Engineer: The target is a pyridoxamine 5'-phosphate oxidase N-terminal domain-containing protein from Loigolactobacillus.

Target sequence: MSAKDKFDQIMQEATQVSIATLTVDGKAPDVRIVLFVYLPTTHQLLFMTGTNAPKVAQIAAHSAAAFTTQAVGNQNFARAKQAKVQKVTPTEAMKKAYSDKFPATAAYAAHSDFFTVDFDSVAVTADNQTETITF

Starting binder: MIRVRNEGGFFIIPIDDVENGELTRSLRFFVLQVLLDFDLDRDNIVRVSYDPRRKISTVTIRARPGSTLEQN

Analyst: Every structure and outcome here is a computed prediction, with no measurement behind it.

Engineer: The first step swaps the binder's threonine 68 to tyrosine. This loop residue hydrogen-bonds to the target's Asn52. What happens?

Analyst: Computed binding goes down, so the starting design remains the current lead. The variant has no reliable placement on the target; the bulky ring may not fit where threonine's hydroxyl does.

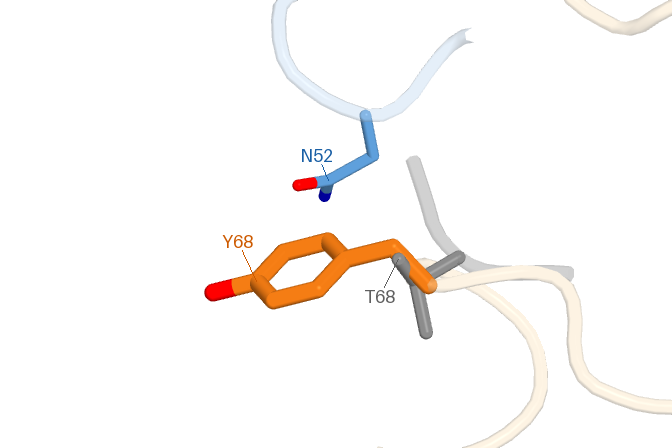
Threonine 68 to tyrosine near target Asn52, overlaid on the earlier pose, with the old side chain gray, the new one orange and target residues blue. The close-ups each come from a single predicted structure, whose polar contacts are dashed; the discussion ignores those that don't recur across predictions.

Engineer: On the binder's first helix, Phe29 rests against the target's Thr15, Leu35 and Phe102. What about phenylalanine 29 to asparagine?

Analyst: That is expected to hurt, and Phe29 stays. The docking becomes uncertain, probably because a small polar amide covers this largely greasy patch poorly.

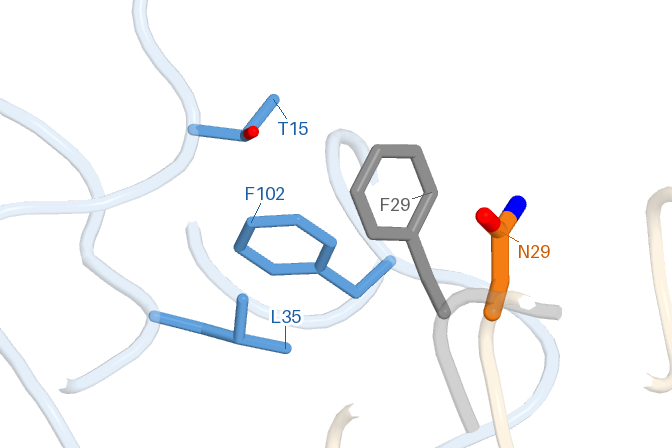
Phenylalanine 29 to asparagine, overlaid on the earlier pose beside target Thr15, Leu35 and Phe102.

Engineer: And phenylalanine 29 to leucine, against the same patch?

Analyst: Predicted binding is about unchanged, so the current lead stands. Leucine touches target Thr15 and Phe102 but loses Leu35. A smaller hydrophobic residue seems adequate in this particular design.

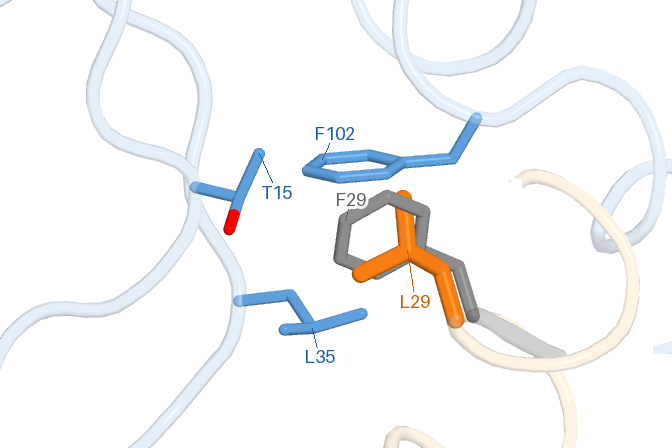
Phenylalanine 29 to leucine, with target Thr15, Leu35 and Phe102.

Engineer: Next is glutamine 33 to serine, on the same helix. Gln33 lies against target Leu35, Met48 and Tyr108, and hydrogen-bonds to Tyr98 and the Met48 backbone.

Analyst: The variant is a poorer predicted binder and is dropped. Its position is unresolved. Serine is likely too short to reach those hydrogen-bond partners.

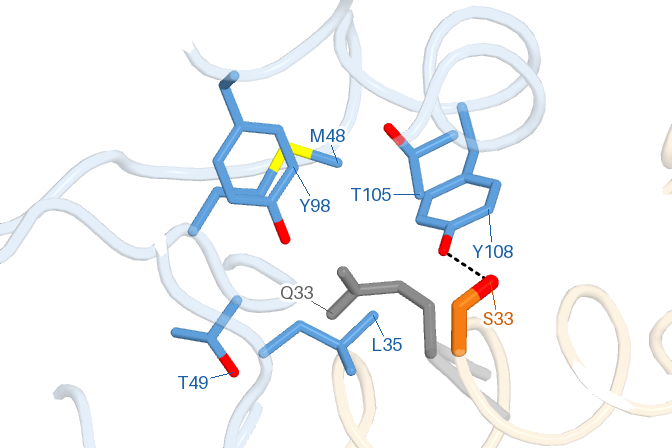
Glutamine 33 to serine among target Leu35, Met48, Tyr98 and Tyr108.

Engineer: The binder's helical Ser26 touches target Pro103 and hydrogen-bonds to the backbone of Ala104. How does serine 26 to phenylalanine fare?

Analyst: The predicted effect is negative, so serine stays. No dependable complex emerges. Phenylalanine lacks the hydroxyl and may crowd the target's backbone.

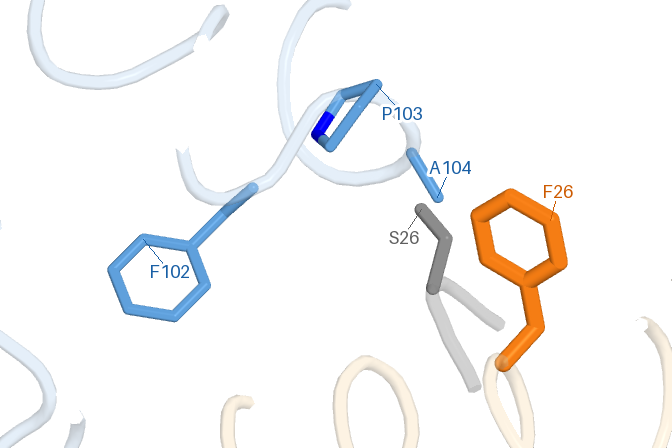
Serine 26 to phenylalanine, overlaid on the earlier pose near target Phe102, Pro103 and Ala104.

Engineer: What about glutamine 71 to methionine? This binder loop residue only grazes target His111.

Analyst: Computed binding goes up, and this becomes the current lead. Met71 settles against target Ala107 and Tyr108, where its flexible, nonpolar chain plausibly covers surface that glutamine leaves exposed.

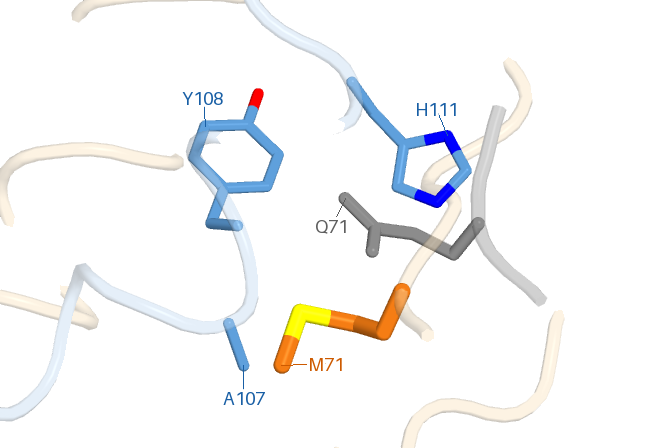
Glutamine 71 to methionine, with target Ala107, Tyr108 and His111.

Engineer: Back on the binder's helix, Asp37 nestles against target Thr49 and Tyr108, hydrogen-bonding to both and to the Gly50 backbone. What does aspartate 37 to leucine do?

Analyst: It is predicted to weaken binding sharply and is discarded. The binder cannot be placed with confidence. Leucine's side chain makes no hydrogen bonds, presumably leaving those polar groups unsatisfied.

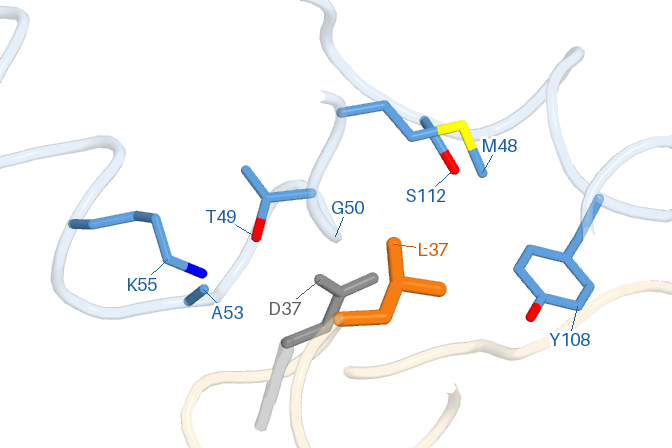
Aspartate 37 to leucine near target Thr49, Gly50, Lys55 and Tyr108.

Engineer: And aspartate 37 to asparagine, facing those same partners?

Analyst: Computed binding goes far down, so Asp37 stays. The arrangement is again uncertain. Asparagine is similar in size but is neutral and replaces an acceptor oxygen with a donor. That suggests the site needs the carboxylate, perhaps partly because target Lys55 is nearby.

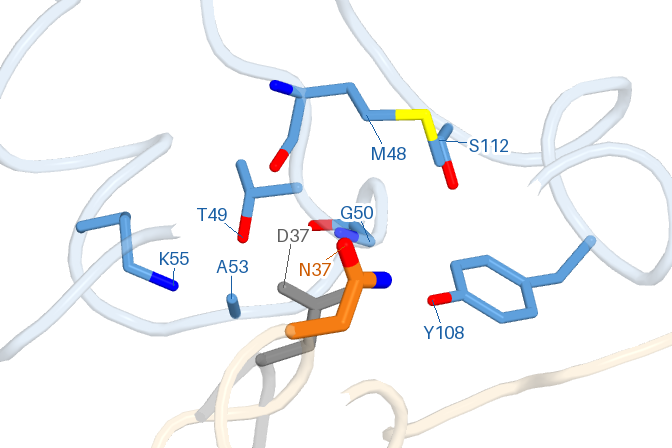
Aspartate 37 to asparagine near target Thr49, Gly50, Lys55 and Tyr108.

Engineer: Leu27, on the binder's helix, leans on target Ala104. What comes of leucine 27 to glutamate?

Analyst: This is a far better predicted binder and becomes the current lead, retaining Met71. Glu27 only brushes Ala104, while target His111 gains contact with binder Met71 and loses it with binder Glu70. Those contacts hardly explain so large a gain; charge or a shift in the loop may contribute.

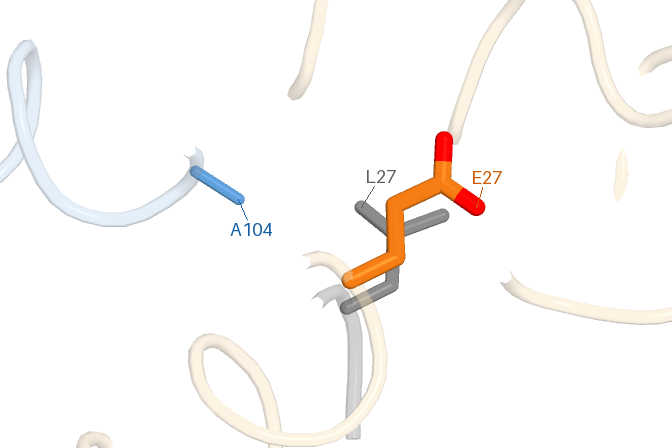
Leucine 27 to glutamate beside target Ala104.

Engineer: In the binder's loop, Leu69 sits against target Tyr108. How about leucine 69 to isoleucine?

Analyst: The swap is expected to hurt and is not kept. Isoleucine scarcely reaches Tyr108, possibly because branching nearer the backbone draws its bulk away from the ring.

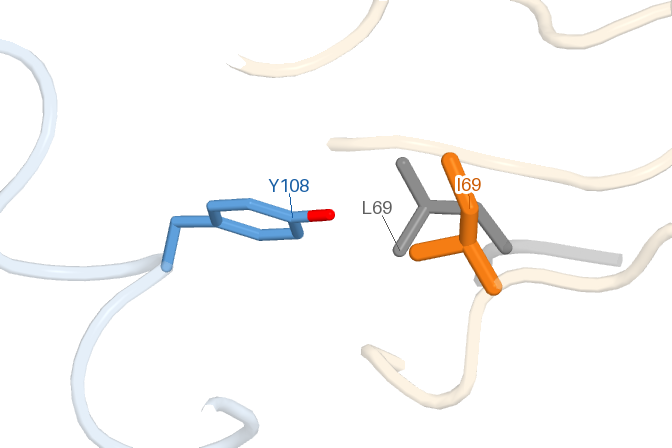
Leucine 69 to isoleucine beside target Tyr108.

Engineer: This step applies phenylalanine 29 to leucine to the current lead, where Phe29 still meets target Thr15, Leu35 and Phe102.

Analyst: Here the predicted effect is strongly negative, and Phe29 stays. Leucine keeps Leu35 and Phe102 but loses Thr15. It covers only part of the patch in both designs, so the contacts don't clearly explain the difference. A swap tolerated in one sequence can evidently be costly in a close relative.

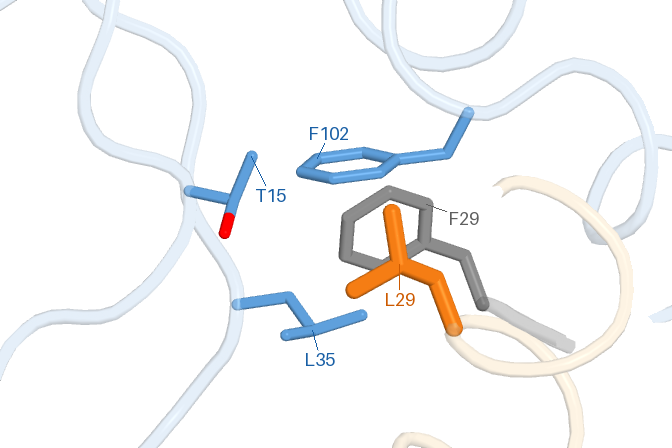
Phenylalanine 29 to leucine, with target Thr15, Leu35 and Phe102.

Engineer: What about glutamine 33 to methionine? Gln33 still touches target Leu35, Met48 and Tyr108, with hydrogen bonds to Tyr98 and the Met48 backbone.

Analyst: Computed binding drops steeply, and the swap is rejected. No trustworthy docking remains. Methionine has comparable length without the amide, so together with serine it suggests that both reach and hydrogen bonding matter.

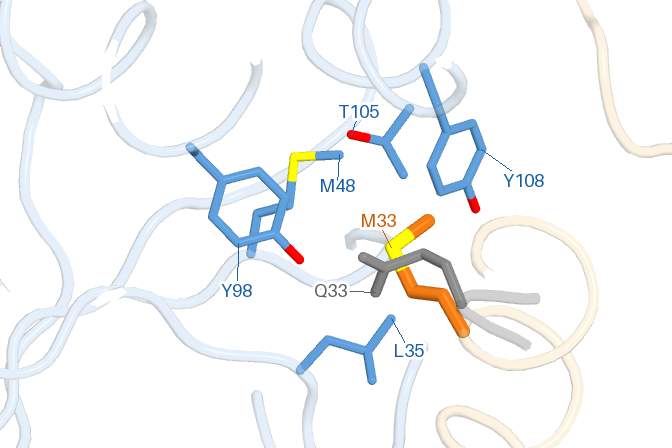
Glutamine 33 to methionine among target Leu35, Met48, Tyr98 and Tyr108.

Engineer: In the current lead, Thr68 makes only glancing contact with target Asn52. What follows from threonine 68 to lysine?

Analyst: It is predicted to weaken binding, so threonine stays. Lysine finds no consistent partner on the target. So little lost contact explains little, though this and the tyrosine result may mean the loop prefers a compact residue.

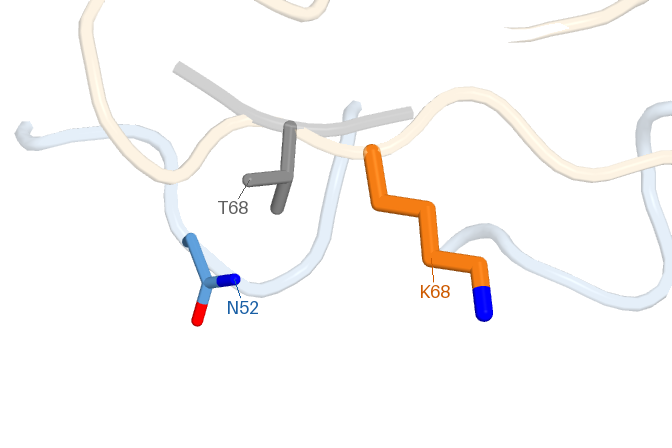
Threonine 68 to lysine near target Asn52.

Engineer: Next is glutamate 27 to glutamine, where the binder just skims target Ala104.

Analyst: That gives a poorer predicted binder, and Glu27 is retained. Gln27 skims Ala104 too. Binder Ser26 and Val34 gain contact with target Pro103 and Tyr108 respectively, but binder Met71 leaves Ala107, Tyr108 and His111. Since leucine and glutamine both trail glutamate, the negative charge may be what counts, perhaps indirectly.

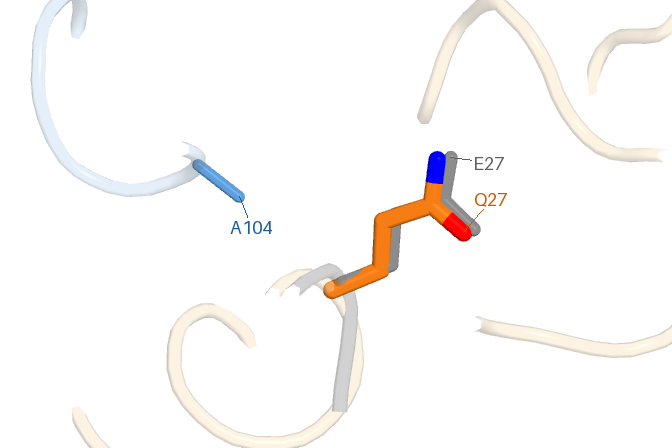
Glutamate 27 to glutamine beside target Ala104.

Engineer: The binder's helical Phe30 lies across target Ala104, Thr105 and Tyr108. How does phenylalanine 30 to valine do?

Analyst: It is expected to hurt badly and is set aside. Valine keeps Ala104 and Thr105 but misses Tyr108, and binder Met71 loses target Ala107. Binder Val4 and Val34 now touch Tyr108, and binder Ser26 touches target Pro103, but these apparently cannot replace the aromatic ring.

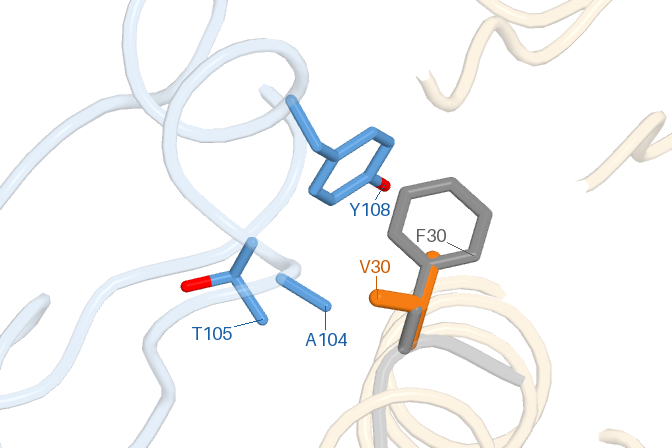
Phenylalanine 30 to valine, with target Ala104, Thr105 and Tyr108.

Engineer: Binder Met71 currently spans target Ala107, Tyr108 and His111. What about methionine 71 to glutamine?

Analyst: Computed binding goes down a long way, so Met71 stays. Gln71 is left with a backbone hydrogen bond to His111, which supports the idea that nonpolar packing is methionine's contribution.

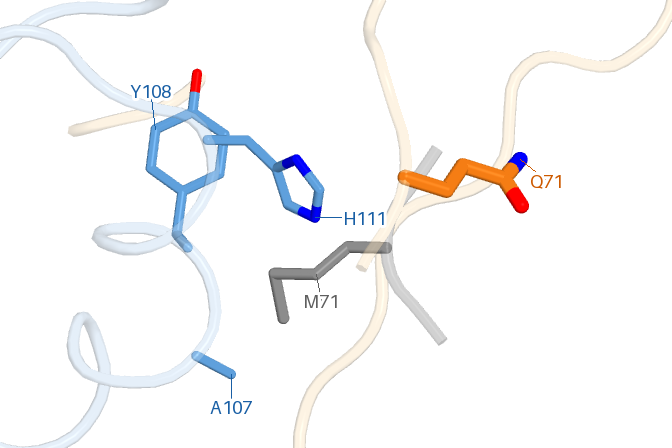
Methionine 71 to glutamine, with target Ala107, Tyr108 and His111.

Engineer: Which design comes out best overall?

Analyst: The one carrying glutamine 71 to methionine and leucine 27 to glutamate. It is a far better predicted binder than the start, with a confidently modelled interface.

Final binder: MIRVRNEGGFFIIPIDDVENGELTRSERFFVLQVLLDFDLDRDNIVRVSYDPRRKISTVTIRARPGSTLEMN

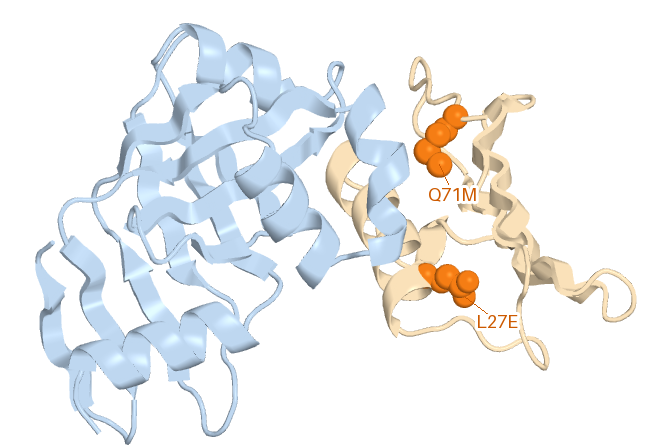
The final complex, with the target pale blue, the binder pale orange and the changed side chains, Glu27 and Met71, as orange spheres.

Engineer: So what does this target want from a binder?

Analyst: The predictions favor a helix that combines precise polar contacts with broad hydrophobic ones. Binder Asp37 offers a carboxylate to target Thr49, Gly50 and Tyr108, and binder Gln33 extends an amide to target Met48 and Tyr98. The binder's Phe29 and Phe30 rings cover the patches around target Phe102 and Tyr108. Binder Leu32 and Leu36 also meet the target strand around Leu35, though neither is varied here.

Around that core, they favor a small hydrogen-bonding residue at binder position 26, a negative charge at 27 and threonine at 68, with Leu69 and Met71 giving nonpolar cover to target Tyr108. They disfavor removing the carboxylate at 37, losing reach or polarity at 33, shrinking either ring, adding bulk at 26 or 68, and putting isoleucine at 69 or a polar amide at 71.